# Mutations in a minibinder against NrdH-redoxin

The target was NrdH-redoxin from Bacillota: MDLKQVIFFAQKNGYETVEKLNNWNGYECYEPIMDSKKETEIGPPLLILVKGDKIRMSTPEEAFQQMDKC

The starting minibinder was: SKRAAQEAELEKHIELVKEALPEFSPEELEEFRETMLSMSDEEFAENLSQLAKLLNFIRAGKDVERNKRRLRNFVRGIIREGEKRRAAAAQ

The two are predicted to dock like this:
């Protein structure tokens, strides 16, 4: 899956762009980045997880596991 | 008591938030505190664990600016939940 597709997924979920993180548990991992001027998308850390042609939002637990291992 | 232990542990973590993110006002931190303490025991434990993990990454020097951003978003989310609850209760 190319970067433009990942950014589009992030934008559909209310974010502006992504930053690539280290791979985790067989996933390509991205941090969704908010426009700093937006004040509404706030909560526990979540990641975008990519495996093959599948893309989804992580759970908070998955995000913390990626942060801890990487 | 369980309540007193929760309050003491939370206060310890709030002091670390003050150090990591000096932009939060005392009023914002009090809203954060009140909202955390209004949670069920299960919600409190989960949110406190997440808070502690972010603070630990920052203190360890691990992706400090990224984890400060994550911590800021976490704290803001709790504050806004508290504002919503108080606004609803005032009606």
């Amino acid at each position: 899956m190319d970067l433009k597709q990942v950014i589009f997924f992030a934008q559909k979920n209310g974010y502006e762009t992504v930053e690539k993180l280290n791979n985790w548990n067989g996933y390509e991992c991205y941090e969704p980045i908010m426009d700093s001027k937006k004040e509404t998308e706030i909560g526990p850390p979540l990641l975008i997880l990519v495996k093959g042609d599948k893309i989804r939002m992580s759970t908070p637990e998955e995000a913390f596991q990626q942060m801890d291992k990487c | 008591s369980k309540r007193a232990a929760q309050e003491a542990e939370l206060e310890k973590h709030i002091e670390l938030v003050k150090e990591a993110l000096p932009e939060f006002s005392p009023e914002e931190l009090e809203e954060f505190r009140e909202t955390m303490l209004s949670m069920s025991d299960e919600e409190f434990a989960e949110n406190l664990s997440q808070l502690a993990k972010l603070l630990n990454f920052i203190r360890a020097g691990k992706d400090v600016e990224r984890n400060k951003r994550r911590l800021r978003n976490f704290v803001r989310g709790i504050i806004r939940e508290g504002e919503k609850r108080r606004a609803a209760a005032a009606q």

All structures and binding effects here are model predictions, and experiments might show otherwise.

1. The first candidate was p.Gln50Phe/p.Lys53Leu, in the binder's helix 3, where both original residues lay against target Phe64. Its predicted interface was better than the starting design's, and it became the working design. Leu53 stayed on Phe64, while Phe50 also reached target Pro44 and Pro60, and binder Lys62 gained a salt bridge to target Asp68. Nonpolar side chains probably suited this aromatic and proline surface, though the two mutations' contributions could not be separated.

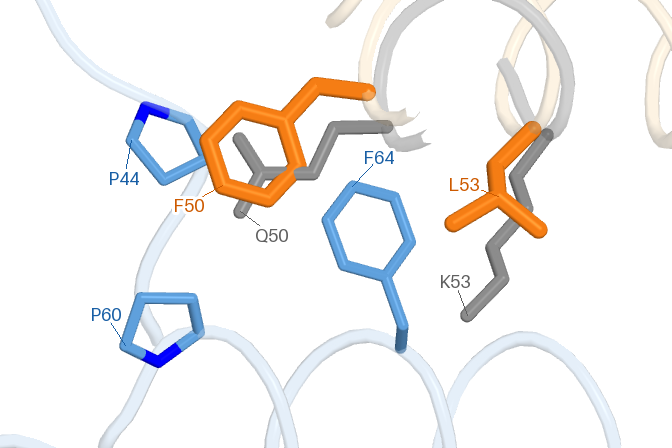
Binder p.Gln50Phe/p.Lys53Leu beside target Pro44, Pro60 and Phe64, with old side chains gray, new ones orange and target residues blue. Only one of the repeated predictions is pictured each time, with dashes for its possible hydrogen bonds; the text counts only contacts that most of the models share.

2. In p.Gln6Arg/p.Phe57Lys, Gln6 of helix 1 had no lasting target contact, whereas Phe57 of helix 3 had rested on target Phe64, Met67 and Asp68. Recognition was predicted to continue essentially unaltered, and the working design stood. Arg6 also stayed clear of the target. Lys57 lay against Asp68 and hydrogen-bonded to the backbone of Met67 and Asp68, perhaps offsetting the lost aromatic packing.

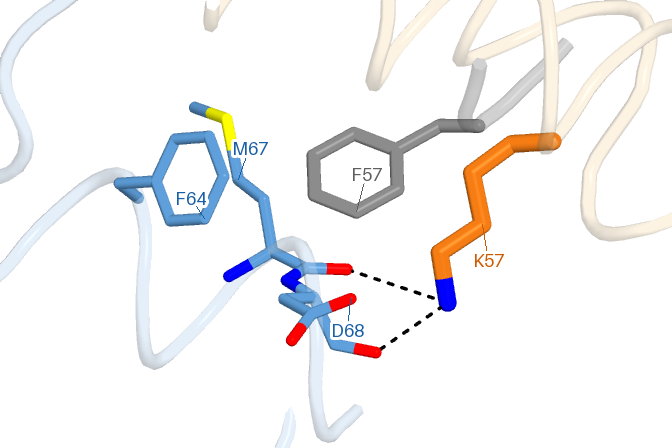
Binder p.Phe57Lys with target Phe64, Met67 and Asp68.

3. Next, p.Asp63Met/p.Arg70Asn changed a loop residue with no stable contact and a helix 4 arginine that had paired with target Glu31 and touched Pro45 and Met67. This yielded a much looser predicted binder and was dropped. Met63 reached target Met67 and Cys70, but Asn70 retained only Pro45, and binder Arg66 lost its salt bridges to Glu19 and Glu31. Disrupted charge pairing probably outweighed the added packing.

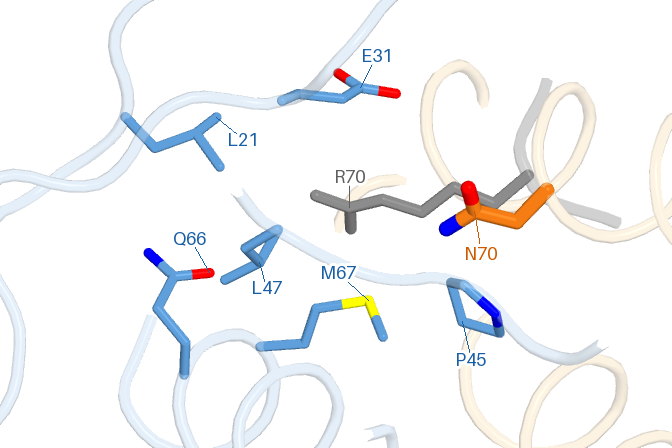
Binder p.Arg70Asn with nearby target residues, including Glu31, Pro45 and Met67.

4. The binder was then altered by p.Arg76Gly, removing a helix 4 side chain that had leaned on target Thr40. Its modelled grip tightened, and this became the working design. Gly76 made no persistent contact, and nothing was gained elsewhere. The contacts did not explain the improvement, particularly as glycine usually destabilizes a helix.

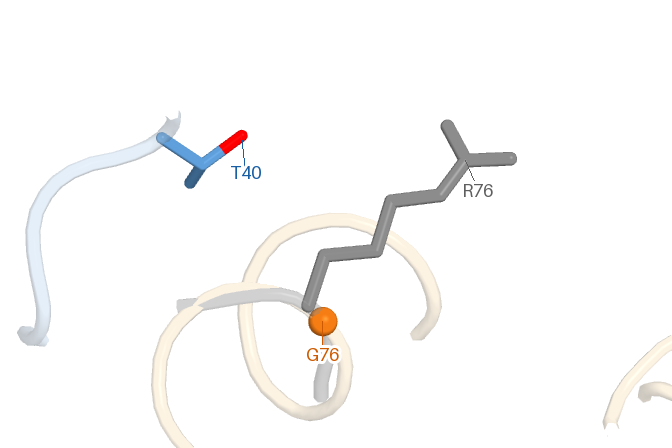
Binder p.Arg76Gly beside target Thr40.

5. With p.Phe50Ile, the helix 3 ring spanning target Pro44, Pro60 and Phe64 gave way to a branched aliphatic side chain. Modelling suggested far poorer binding, so Phe50 stayed. Ile50 still met Pro44 and Phe64 but missed Pro60. Hydrophobicity alone seemed insufficient here, and the ring's reach and flat face probably mattered.

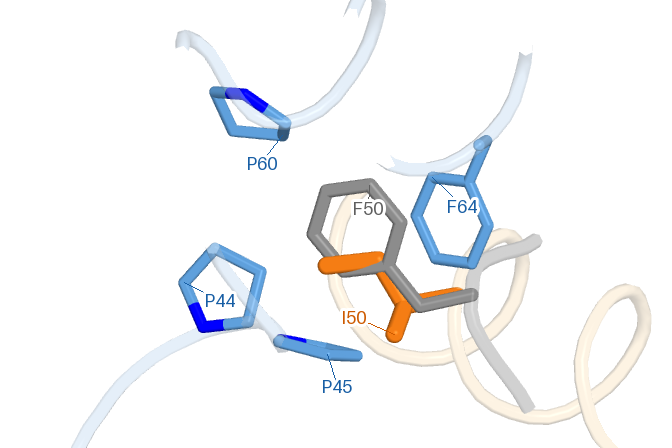
Binder p.Phe50Ile among target Pro44, Pro45, Pro60 and Phe64.

6. Candidate p.Asn73Met/p.Lys84Arg lay in helix 4, where Asn73 had touched target Thr40 and Lys84 had formed a salt bridge with target Glu39. The predicted interface was much worse than the working design's, and the pair was discarded. Arg84 preserved the bridge, Met73 only grazed target Met34 and Thr40, and binder Arg70 stopped packing against Glu31. These modest changes hardly accounted for so large a decline.

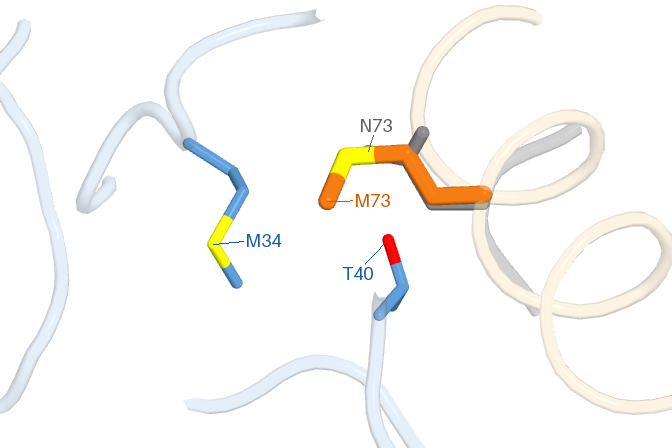
Binder p.Asn73Met near target Met34 and Thr40.

7. The mutation p.Phe74Leu replaced a helix 4 ring that had sat on target Gly43 and Pro44. Recognition was predicted to deteriorate sharply, and the working design was retained. Leu74 scarcely reached either residue, although binder Lys62 regained a hydrogen bond to the target Met67 backbone. Glycine leaves the backbone exposed, and in this pose the smaller leucine probably covered it too poorly.

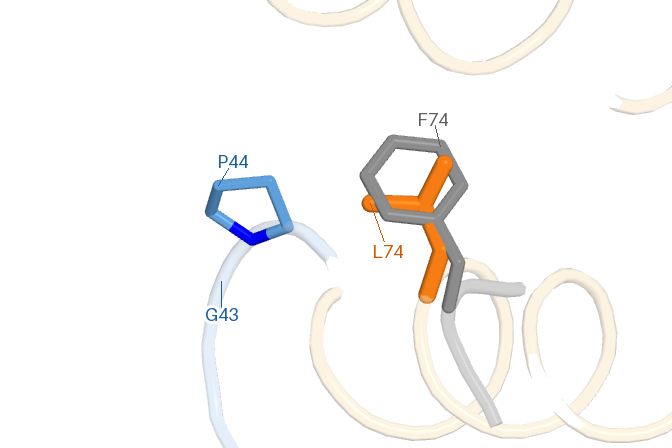
Binder p.Phe74Leu against target Gly43 and Pro44.

8. In p.Arg66Tyr/p.Asn67Glu, also in helix 4, Arg66 had bridged to target Glu19 and Glu31 and rested on Leu21, while Asn67 had brushed target Met67. The pair gave a far weaker predicted binder and was set aside. The model could not place it reliably, so new contacts were unknown. Removing a positive charge and adding a negative one near two target glutamates was a plausible cause.

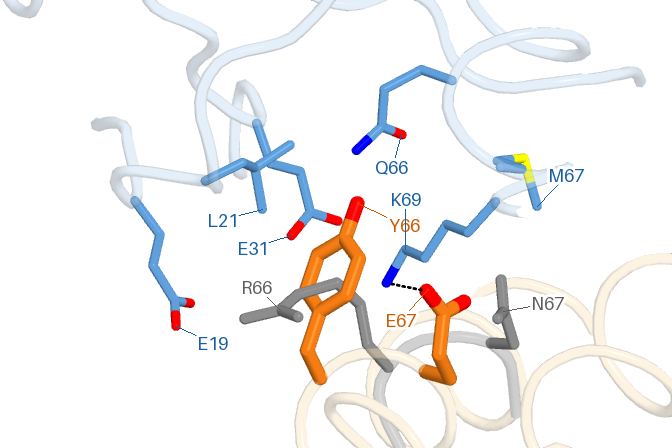
Binder p.Arg66Tyr/p.Asn67Glu with nearby target residues, including Glu19, Leu21, Glu31 and Met67.

9. The pair p.Asn73Arg/p.Phe74Val altered helix 4's contacts with target Thr40, Gly43 and Pro44. The computed grip loosened greatly, and neither mutation was kept. Both new residues settled on target Pro45. Binder Leu54 lost target Pro45 and Phe64, and binder Arg66 lost its bridge to Glu31, suggesting a disturbance that spread beyond the mutated positions.

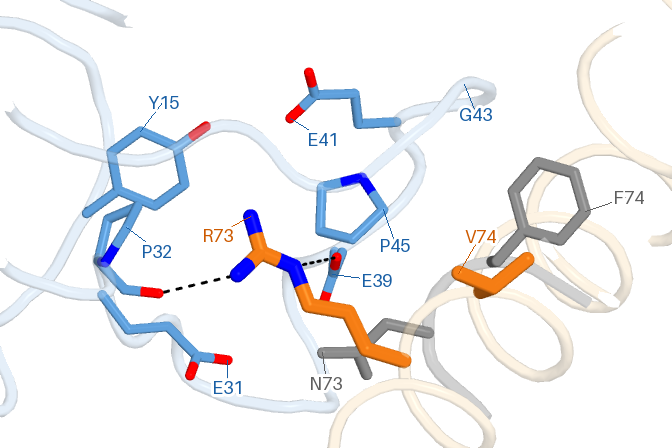
Binder p.Asn73Arg/p.Phe74Val with surrounding target residues, including Glu39, Gly43 and Pro45.

10. Candidate p.Phe74Ser/p.Gly77Thr exchanged the ring on target Gly43 and Pro44, along with a helix 4 glycine that had skimmed target Thr40, Glu41 and Ile42. Calculations suggested poorer binding, and it was not adopted. Thr77 hydrogen-bonded to Thr40 and packed against Thr40 and Ile42, but Ser74 held no contact, and binder Leu54 and Arg70 both left target Pro45. The additions apparently fell short of replacing the lost packing.

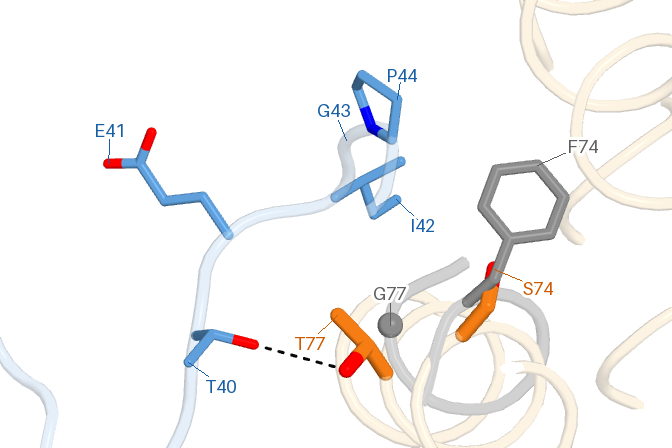
Binder p.Phe74Ser/p.Gly77Thr along target Thr40, Glu41, Ile42, Gly43 and Pro44.

11. For p.Arg69Met/p.Ile78Gln, in helix 4, Arg69 had formed salt bridges with target Glu19 and Glu31, and Ile78 had lightly touched target Ile42. The predicted interface was worse, leaving the working design in place. Met69 lay against Glu31 and Ile33, while Gln78 remained marginal. Nonpolar packing was probably a poor exchange for charge pairing, although the second mutation may have contributed.

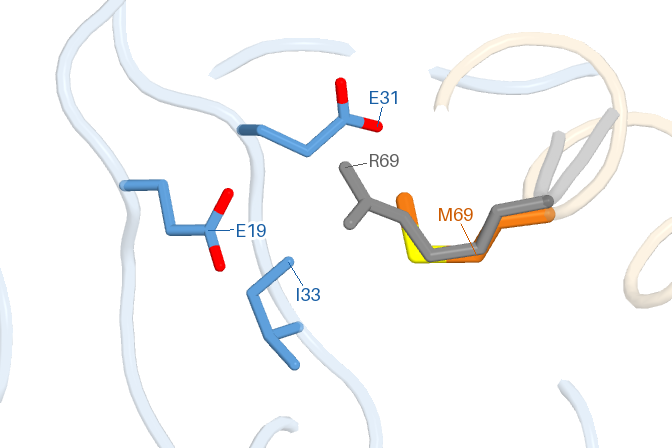
Binder p.Arg69Met with target Glu19, Glu31 and Ile33.

12. In helix 3, p.Leu53Lys/p.Phe57Met replaced a leucine on target Phe64 and the ring across target Phe64, Met67 and Asp68. Recognition was expected to decline steeply, and both were rejected. Lys53 still touched Phe64, but Met57 kept only Met67. Coverage of Phe64 probably suffered, and methionine could not supply the backbone hydrogen bonds that Lys57 had made in candidate 2.

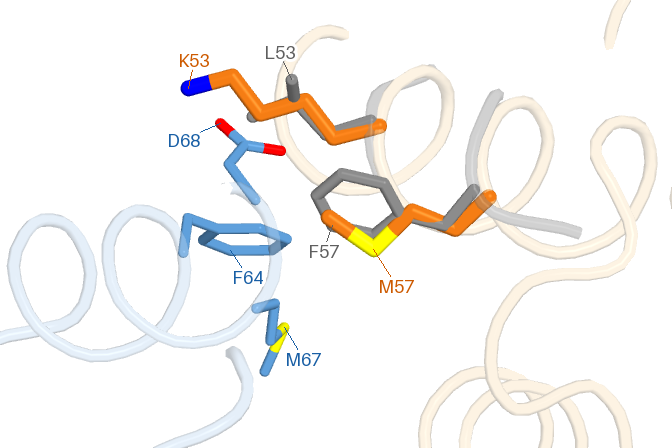
Binder p.Leu53Lys/p.Phe57Met facing target Phe64, Met67 and Asp68.

13. Two charges were reversed in p.Lys62Glu/p.Arg80Glu. Loop residue Lys62 had held target Asp68 by a salt bridge and a backbone hydrogen bond, while Arg80 of helix 4 had just reached target Glu39 and Thr40. A much looser binder was predicted, and it went no further. No dependable pose emerged. Each glutamate would have faced an acidic target residue, so repulsion at either site was plausible.

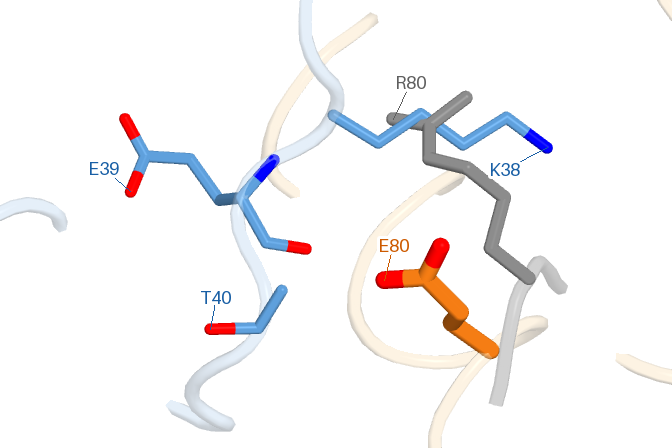
Binder p.Arg80Glu near target Lys38, Glu39 and Thr40.

14. The binder next received p.Arg66Glu alone, at the helix 4 arginine contacting target Glu19, Leu21 and Glu31. Its predicted grip weakened drastically, so Arg66 was retained. Again the model found no convincing placement. This single mutation isolated the position's importance, and the likely reason, consistent with candidate 8, was that the paired target glutamates needed a positive partner.

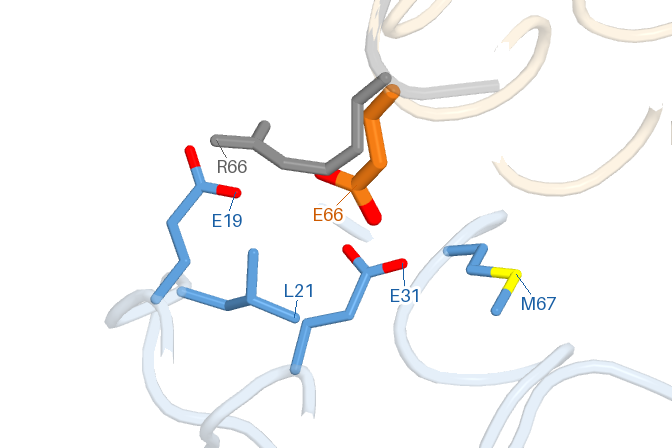
Binder p.Arg66Glu, laid onto the earlier design's pose, with target Glu19, Leu21, Glu31 and Met67.

15. The mutation p.Arg80Ala shortened the helix 4 residue that had grazed target Glu39 and Thr40. Modelling suggested about the same binding, and the working design kept its arginine. Ala80 made only faint contact with Thr40. Arg80 thus seemed dispensable in this pose, which pointed to Lys62Glu or the added negative charge as the trouble in candidate 13.

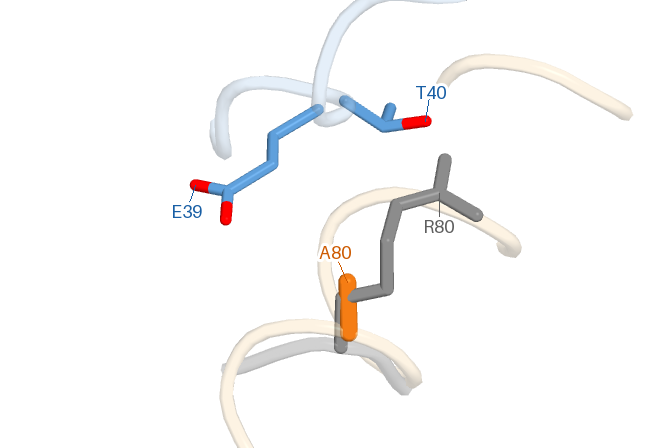
Binder p.Arg80Ala beside target Glu39 and Thr40.

16. Candidate p.Lys62Arg/p.Gly77Leu changed the loop lysine bound to target Asp68 and the helix 4 glycine close to target Thr40, Glu41 and Ile42. Its predicted interface was far worse, and it was abandoned. The pose was too uncertain to assign contacts. Since arginine preserved the charge, crowding by leucine was one possibility, but neither mutation was tested alone.

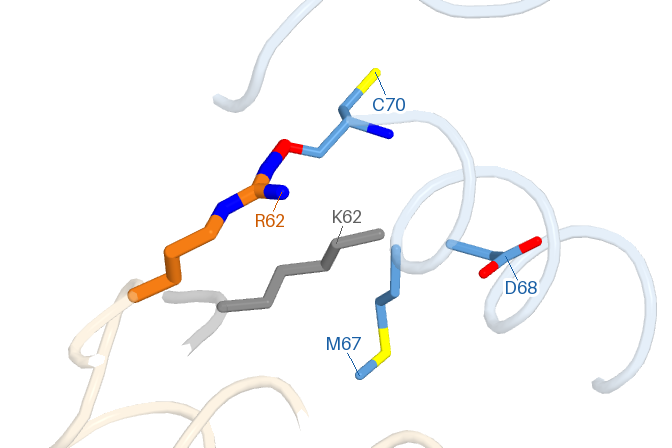
Binder p.Lys62Arg near target Met67, Asp68 and Cys70.

17. The combination p.Phe57Lys/p.Phe74Leu removed both the helix 3 ring on target Phe64, Met67 and Asp68 and the helix 4 ring on target Gly43 and Pro44. Recognition was predicted to improve, and this became the working design. The binder shifted, with Lys57 lying against Asp68 and hydrogen-bonding to its backbone, and Leu74 just brushing target Pro45. Binder Glu46 gained target Pro44 and Pro60, and Phe50 gained Pro45, while Leu54 lost Pro45 and Phe64 and Lys62 lost its backbone hydrogen bond. Lys57 had looked neutral alongside Arg6, and Leu74 alone had been strongly unfavorable, so the benefit probably depended on the new pose.

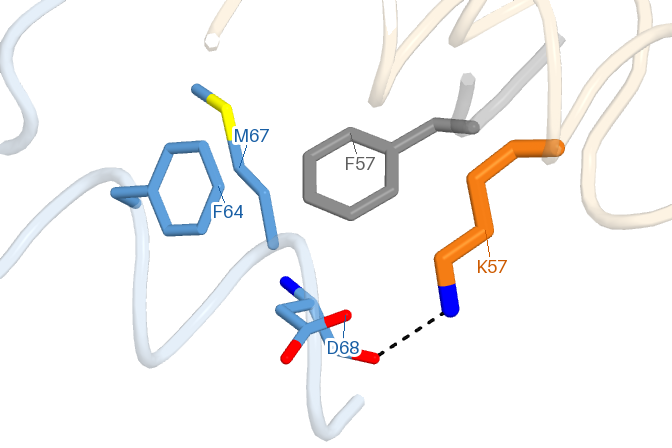
Binder p.Phe57Lys with target Phe64, Met67 and Asp68.

18. In p.Glu46Tyr/p.Ser49Tyr, both in helix 3, Glu46 had rested on target Pro44 and Pro60, and Ser49 on target Phe64. This produced a far looser predicted binder and was not carried forward. Tyr46 kept both prolines, reached target Glu61 and hydrogen-bonded to the backbone of Pro60 and Glu61, while Tyr49 stayed on Phe64. However, binder Phe50 lost Pro60, as Ile50 had in candidate 5. The added bulk may have displaced a more valuable contact.

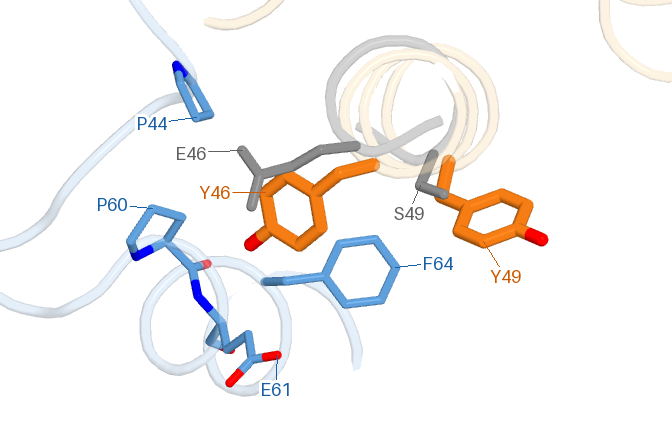
Binder p.Glu46Tyr/p.Ser49Tyr with target Pro44, Pro60, Glu61 and Phe64.

The best design was candidate 17, carrying p.Gln50Phe/p.Lys53Leu/p.Phe57Lys/p.Phe74Leu/p.Arg76Gly. It had a confidently modelled interface and was predicted to bind far better than the start.

Its sequence was: SKRAAQEAELEKHIELVKEALPEFSPEELEEFRETMLSMSDEEFAENLSFLALLLNKIRAGKDVERNKRRLRNLVGGIIREGEKRRAAAAQ

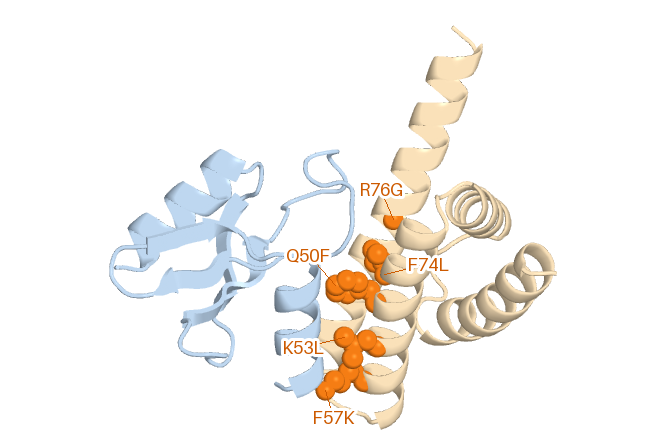
The final complex, with the target pale blue, the binder pale orange and side chains differing from the start as orange spheres.

The predictions favored nonpolar packing from helix 3, with an aromatic ring at binder position 50 spanning target Pro44, Pro45, Pro60 and Phe64. Leu53 covered target Phe64, Met67 and Asp68, with Glu46 and Ser49 completing the patch. On helix 4, they favored long, positive side chains at positions 66, 69 and 70, facing target Glu19 and Glu31, with the clearest evidence for Arg66. Binder Arg80 and Glu81 met target Glu39 and Ile42 in the final model, although Arg80 had been expendable earlier.

Positions 57 and 74 were best considered together: phenylalanines suited the earlier pose, while the preferred one had lysine at target Asp68 and leucine beside Pro45. Glycine was favored over arginine at 76, for unclear reasons. The predictions argued against acidic residues facing the target's carboxylates, against shrinking residue 74 on its own, and against smaller residues at 50 or bulky neighbors that cost Phe50 its contact with Pro60.